Substitutions at the interface between a nanobody and an arsenate reductase

A protein surface that mixes charged side chains, hydrophobic groups and exposed backbone poses a difficult chemical problem, because a binder must cover the nonpolar parts while compensating any polar group that loses its water. The site studied here, on arsenate reductase from Chitinophagaceae, was a surface of this kind, formed from helices, a strand and adjoining loops. All structures were generated by modelling, and the effects on binding were predicted from those interfaces rather than measured.

Target sequence: MITLLHINTCSKSRCALDFVQTSHQEFEIRDYIADPLNKAELQDLLEKLKAKPLDIIRKGALLFKEQYEGKVLSDAEWIEVLVEHPALLERPILIDGEVALVGRPPERIAAYLQTKG

Starting nanobody (VHH) sequence: QVQLVESGGGLVQAGGSLTLSCVASGRTAIIYALGWFRQAPGKEREFVAAIEWFGGSTNYADSVKGRFTISRDDAKNTVYLQMNSLKPEETAVYYCAAGQFEGKLRSPERVHYWGQGTQVTVSS

Modelled complex:
Amino acid sequence: MITLLHINTCSKSRCALDFVQTSHQEFEIRDYIADPLNKAELQDLLEKLKAKPLDIIRKGALLFKEQYEGKVLSDAEWIEVLVEHPALLERPILIDGEVALVGRPPERIAAYLQTKG
Amino acid sequence: QVQLVESGGGLVQAGGSLTLSCVASGRTAIIYALGWFRQAPGKEREFVAAIEWFGGSTNYADSVKGRFTISRDDAKNTVYLQMNSLKPEETAVYYCAAGQFEGKLRSPERVHYWGQGTQVTVSS
Repeated sequence: MITLLHINTCSKSRCALDFVQTSHQEFEIRDYIADPLNKAELQDLLEKLKAKPLDIIRKGALLFKEQYEGKVLSDAEWIEVLVEHPALLERPILIDGEVALVGRPPERIAAYLQTKG
Repeated sequence: QVQLVESGGGLVQAGGSLTLSCVASGRTAIIYALGWFRQAPGKEREFVAAIEWFGGSTNYADSVKGRFTISRDDAKNTVYLQMNSLKPEETAVYYCAAGQFEGKLRSPERVHYWGQGTQVTVSS
């Protein structure tokens, strides 16, 4: 089961959705703004991504630039930032069992789907 | 997990040319960009060149622009660094590097996977 963390206002997220829709794979969409990830879900996601929390924060977002840019926070503290501010989560993200990847560029999603049987 | 294996290093006279290769294997779908860094004795690793895996956008350190060309072969998951007009100060271990996330691969902290390195020696 593929889960796509998605928001319609992001063009790259819409591109990833199109790739998943045309793949003939069973999938679900999670609107991570309306239904935010909790701490446990974020920790699990980071494990699948093999990533640090800062790797999946939208550094171009105004909130990040105004309140967090240049700050040295622990991984645990960055996770709390993502829990409190779901809009800071980078998107789109594909989750497929024990695998996750950030779809930037969205062609990474297409390439992943082509190697999935 | 991504593995990077470099080849093509060696000894060359100043003004000469070499081509380095880096083969990526494993979970290559997670690669955002591949590139090259180098480390001369007693110095820090410095950026040389990088290419985005999708779209093929390239960038170079100022010191190598016009002399070095980075390219890729998608079918072989391989990146090449063509080095022309080599100078003795370019003697270094050259490392293949991969970044997993969006952003220019221009500094070591953006690198998620390193190769073992290949020695390039430019004699005067």

Residues were numbered sequentially along each chain, without an antibody numbering scheme. In the starting model, the binder's CDR1 and CDR2 loops lay mainly against the target segment from R104 to A111, while CDR3 also reached target L49, A51 and D55. Each trial made one or more substitutions in the best design so far, termed the incumbent, and was judged against it. All substitutions were in the binder.

1. F54L, in CDR2, was predicted to weaken binding. The phenylalanine had rested against target P105, E107, R108 and A111, where a loop runs into a helix. Leucine kept the hydrophobic character but lacked the flat ring, so side-chain shape may have mattered. The variant could not be placed reliably on the target, and the starting design remained the incumbent.

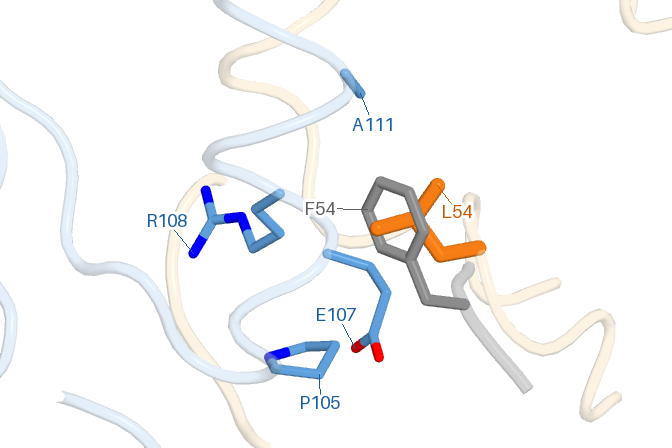
F54L beside target P105, E107, R108 and A111, with the old side chain in gray, the new one in orange and target residues in blue. The close-ups each come from a single predicted structure, whose polar contacts are dashed; some don't hold up in repeat predictions, and the text doesn't count them.

2. L34M, F54V and L105S together lowered predicted affinity. Neither L34 in CDR1 nor L105 in CDR3 had made a persistent contact, whereas valine at position 54 offered much less surface than the ring it replaced. Lost packing was a plausible cause, but no dependable pose emerged and the substitutions could not be separated. None was kept.

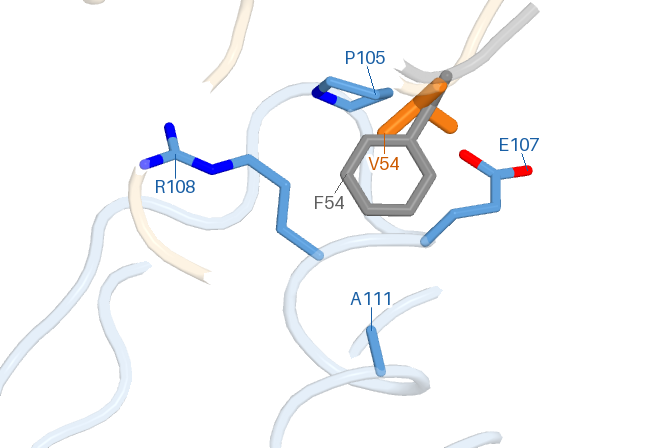
F54V, laid onto the earlier design's pose, with target P105, E107, R108 and A111.

3. With F101N, in CDR3, predicted affinity was higher. Phenylalanine had lain against target A51, D55 and V102; asparagine instead formed a hydrogen bond to the backbone of target K50. Binder R110 gained a salt bridge with target D55, and binder Y32 and Q100 settled against target R108 and K50, respectively. In exchange, Y32 left target P105, and binder E102 lost its salt bridge with target R104. A small amide probably suited the exposed loop backbone better, and removing the ring may have freed D55 for charge pairing. This variant became the incumbent.

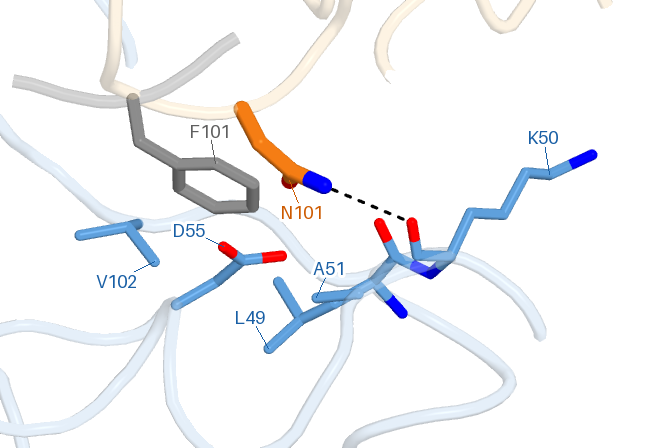
F101N among target L49, K50, A51, D55 and V102.

4. The combination of I30T, N101P and R110L was predicted to weaken binding greatly and was discarded. In the incumbent, the backbone of I30 had hydrogen-bonded to target R108, N101 to the backbone of target K50, and R110 had paired with target D55. Proline cannot donate a hydrogen bond and leucine cannot form a salt bridge, which suggested a loss of polar anchoring, although the variant's position on the target was uncertain.

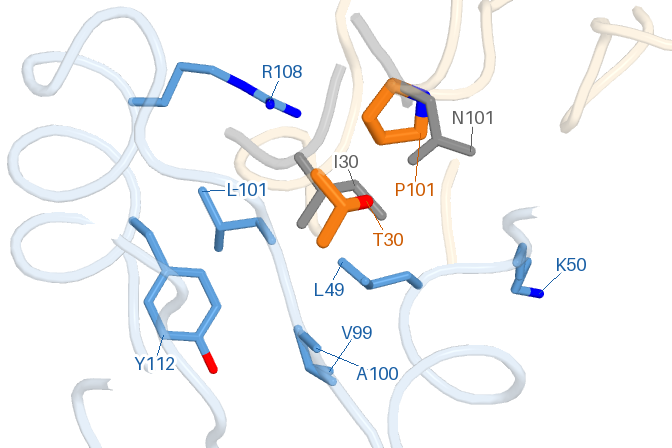
N101P and I30T, overlaid on the earlier pose, with target L49, K50, V99, A100, L101, R108 and Y112.

5. G99S and E109D, both in CDR3, left predicted affinity about the same. Neither position engaged the target consistently before or after the change. A small added side chain and a shortened acid were apparently tolerated there, and the incumbent was retained.

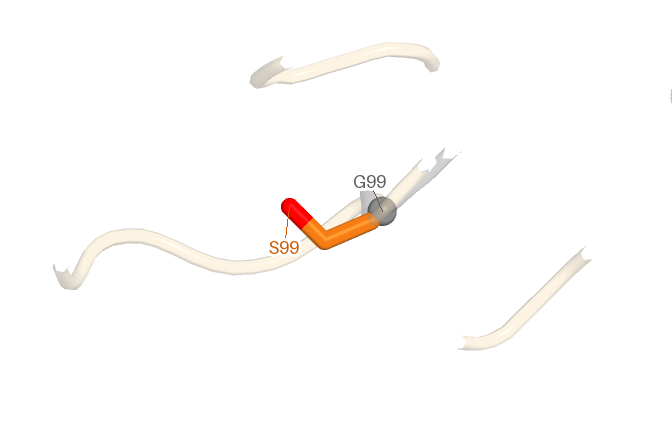
G99S, with no target residue near enough to be drawn.

6. A29M, in CDR1, made predicted affinity much lower and was rejected. The alanine methyl group had fitted against A111 and Y112 on the target helix. No reliable complex was obtained with methionine, but a reasonable inference was that this close approach left too little room for a long side chain.

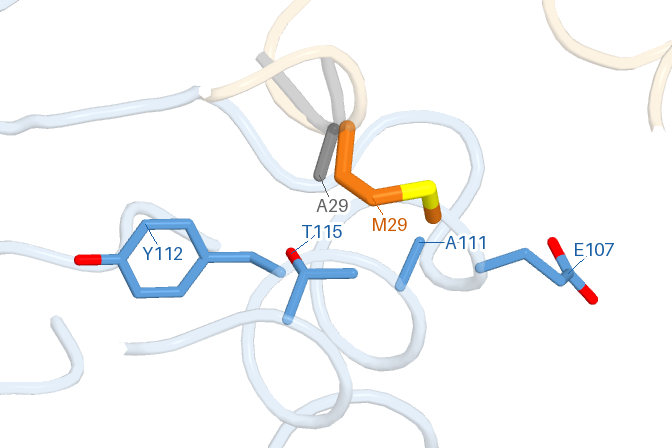
A29M, placed on the earlier pose, beside target E107, A111, Y112 and T115.

7. Pairing F54I with Q100G caused a large fall in predicted affinity, and the incumbent stood. F54 had covered the patch around target P105. Q100, in CDR3, had hydrogen-bonded to the backbone of target L49, touched target K50, and bonded through its own backbone to target R108. Glycine removed the side-chain amide and may have loosened the loop. The variant had no well-defined pose, and this trial could not apportion the loss between the substitutions.

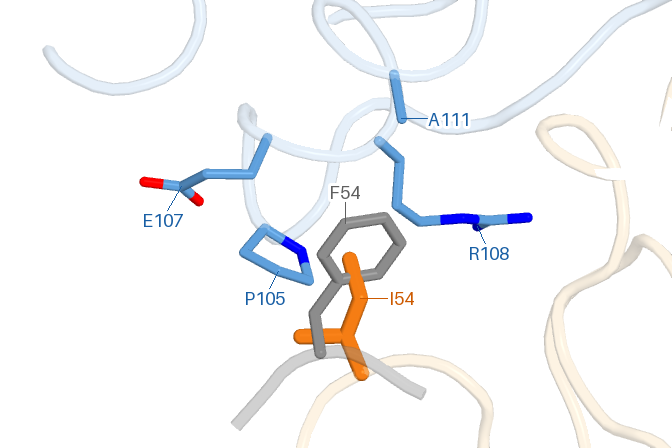
F54I with target P105, E107, R108 and A111.

8. H112D, in CDR3, had little effect on predicted affinity and was not adopted. Aspartate stayed against target K50 but lost the hydrogen bond that histidine had made to its backbone. Meanwhile, binder N101 and K104 gained hydrogen bonds to the backbone of target L49 and K50, respectively. Binder A29 lost contact with target A111, and binder E102 no longer sat near the like charge of target E90. These gains and losses may have roughly cancelled.

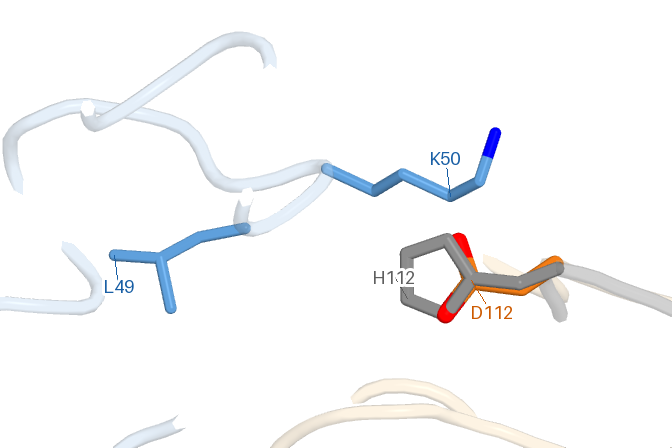
H112D next to target L49 and K50.

9. I30A was predicted to weaken binding severely and was set aside. I30 had bonded to target R108 through its backbone, which alanine could in principle also do, yet the variant found no convincing placement. The larger aliphatic side chain may therefore have helped to hold this part of CDR1 in position for the bond.

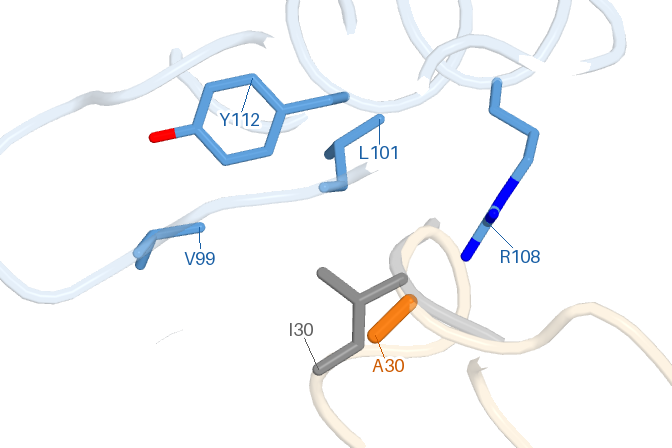
I30A with target V99, L101, R108 and Y112.

10. After F54P and E102L, predicted affinity was far lower. Leucine removed a binder charge that had lain unfavorably near target E90, but proline took away the ring that had covered target P105, E107, R108 and A111, and it may have distorted CDR2. Without a trustworthy pose, the contribution of each remained unresolved. Neither was carried forward.

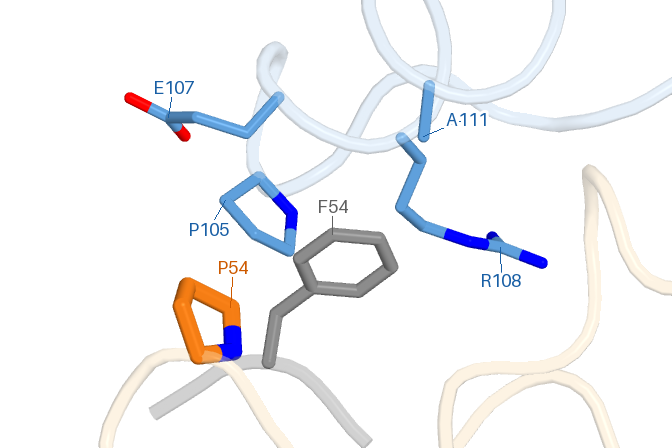
F54P, superimposed on the earlier pose, with target P105, E107, R108 and A111.

11. I30L and L34M, both in CDR1, were predicted to strengthen binding, and both entered the incumbent. Leucine preserved the bulk of isoleucine and the hydrogen bond from the binder backbone to target R108, while residue 34 still made no lasting contact. The contacts thus did not explain the gain, and neither substitution could be credited alone.

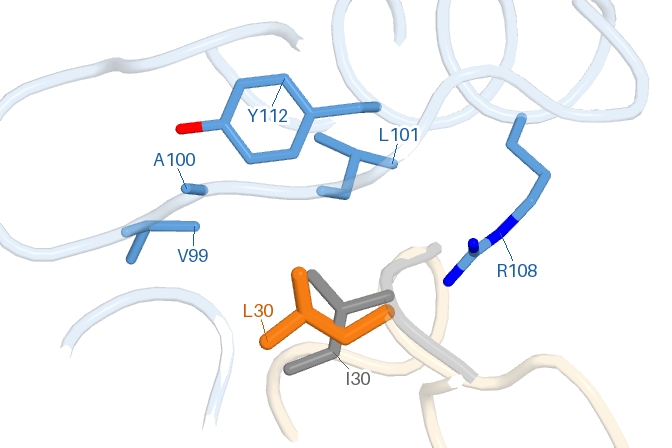
I30L beside target V99, A100, L101, R108 and Y112.

12. Y113W, at the end of CDR3, left predicted affinity essentially unchanged. Tyrosine had only grazed target K50, whereas the larger indole lay against it. Binder L30 also gained contact with target Y112, and binder Q100 formed a hydrogen bond to the backbone of target A100. These additions brought no clear advantage, so the incumbent was kept.

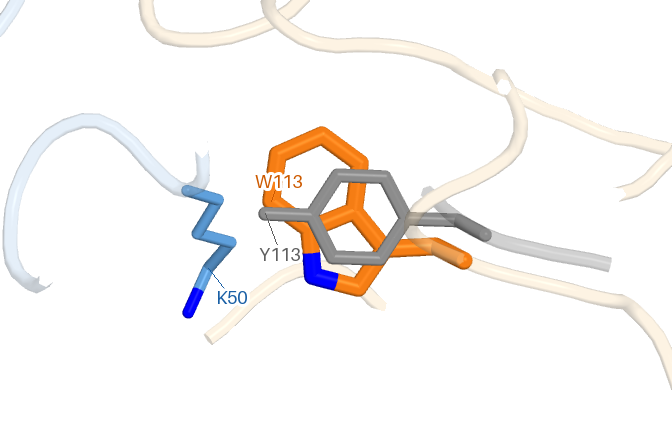
Y113W with target K50.

13. F54I, L105G and Y113W together raised predicted affinity and gave a new incumbent. Isoleucine maintained contact with target P105, E107 and R108, though not A111; tryptophan lay against target K50; and binder residue 105 remained without a stable contact. The L30 and Q100 contacts gained in trial 12 reappeared, binder N101 added a hydrogen bond to the backbone of target L49, and binder E102 was no longer close to target E90. Because Y113W alone had been neutral, the gain presumably required at least one of its companions. The acceptance of isoleucine also pointed to Q100G as the likelier liability in trial 7, although the backgrounds differed.

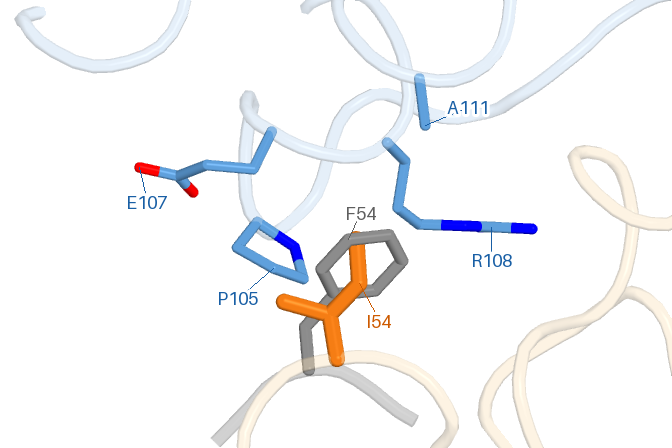
F54I beside target P105, E107, R108 and A111.

14. Y32K, in CDR1, sharply reduced predicted affinity and was rejected. The tyrosine had rested on target R108, and aromatic rings are often good partners for arginine. Lysine removed the ring and would have brought a positive charge toward target R108 and R104. Both effects could have contributed, though the modelling gave no secure pose to confirm them.

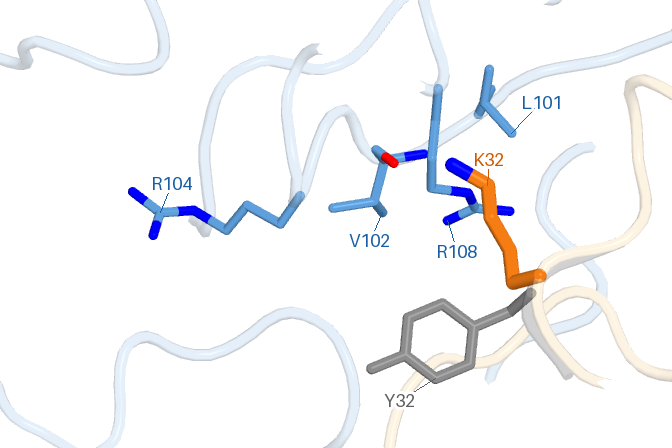
Y32K, laid onto the earlier pose, with target L101, V102, R104 and R108.

15. R27E, R110V and H112E were jointly predicted to weaken binding by a wide margin. Binder residue 27 only brushed target V99, whether as arginine or glutamate. Valine, however, lost the salt bridge with target D55, and E112 stayed against target K50 without bonding to its backbone. Since a similar loss at position 112 had been tolerated in trial 8, the salt bridge was the stronger suspect, but it was not tested in isolation. The incumbent was unchanged.

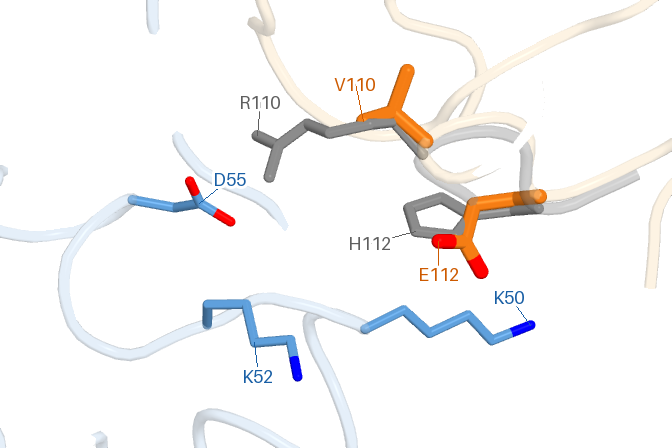
H112E and R110V with target K50, K52 and D55.

16. With R27M, Y32E and N101K, predicted affinity was much lower, and the variant was dropped. The binder shifted on the target: M27 met target Y112, E32 formed a salt bridge with target R108, and K101 abandoned the backbone of target L49 and K50 to bond with that of R104 and lie against R108. Binder E102 gained contacts with target L49 and V102. However, binder A29 left target Y112, L30 lost its hydrogen bond to target R108, and I54 left target P105. The new interactions, including a complementary charge pair, apparently did not compensate for the arrangement they displaced.

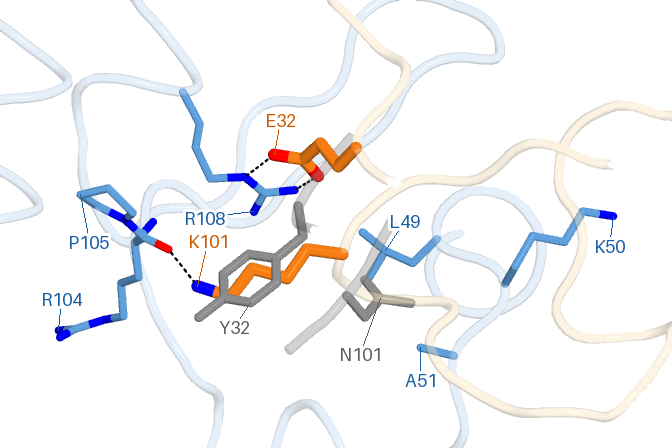
N101K and Y32E among target L49, K50, A51, R104, P105 and R108.

17. A29F was predicted to weaken binding greatly and was not retained. Alanine had touched target Y112, but phenylalanine made no sustained contact, and the binder moved. Binder Q100 reached target L101, and E102 reached target V102 and paired with R108. At the same time, L30 lost its hydrogen bond to target R108, Y32 its packing on that arginine, and Q100 its bond to the backbone of target L49. As with methionine, the side chain was probably too large for the space beside the helix.

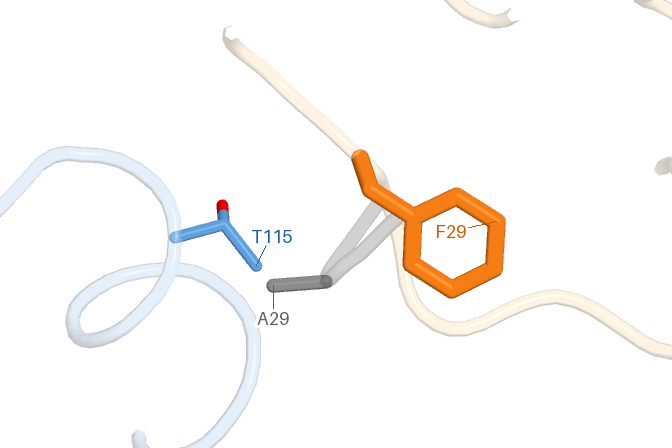
A29F near target T115, with the old binder laid onto the new pose.

18. R27G, I54D and Q100W produced a steep decline in predicted affinity and were discarded. R27 had made only marginal contact with target V99. Aspartate would have put a negative charge where I54 had packed, close to target E107, and tryptophan replaced the glutamine that had bonded to the backbone of target L49 and A100. Either change could have been damaging, but the variant lacked a credible pose and no single cause could be assigned.

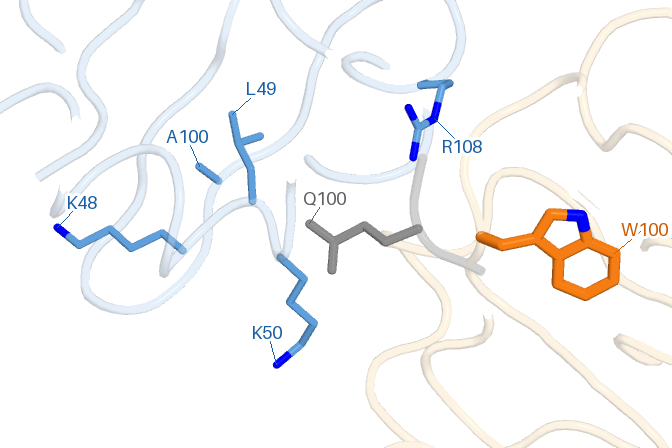
Q100W, overlaid on the earlier pose, with target K48, L49, K50, A100 and R108.

The best design overall was that of trial 13, which carried I30L, L34M, F54I, F101N, L105G and Y113W. Its predicted affinity was far higher than that of the starting nanobody, and its interface was modelled with moderate confidence.

Final sequence: QVQLVESGGGLVQAGGSLTLSCVASGRTALIYAMGWFRQAPGKEREFVAAIEWIGGSTNYADSVKGRFTISRDDAKNTVYLQMNSLKPEETAVYYCAAGQNEGKGRSPERVHWWGQGTQVTVSS

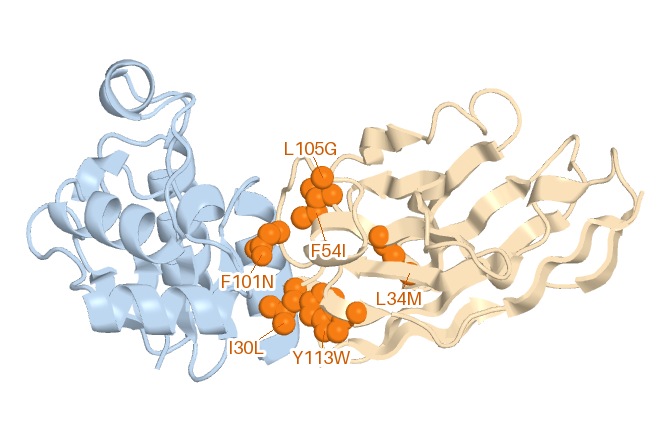
The whole final complex, with the target in pale blue, the binder in pale orange and the side chains that differ from the start as orange spheres.

Taken together, the predictions favored polar recognition by CDR3 and closely fitted packing by CDR1 and CDR2. In CDR3, amides at binder positions 100 and 101 suited the exposed backbone of target L49, K50 and A100, and arginine at 110 complemented target D55. Binder positions 112 and 113, beside target K50, were more permissive. Around target R108 and its helix, the preferred binder had a small alanine at 29, a larger aliphatic residue at 30 and tyrosine at 32. Position 54 accepted phenylalanine or, in the final background, isoleucine, but the result with leucine suggested that hydrophobicity alone was insufficient.

The predictions argued most directly against bulk at binder position 29, truncation at 30 and lysine at 32. Less directly, because the evidence came from combined substitutions, they disfavored glutamate at 32, valine, proline or aspartate at 54, and replacement of Q100, N101 or R110. New contacts gained by shifting the binder out of this arrangement came with much lower predicted affinity.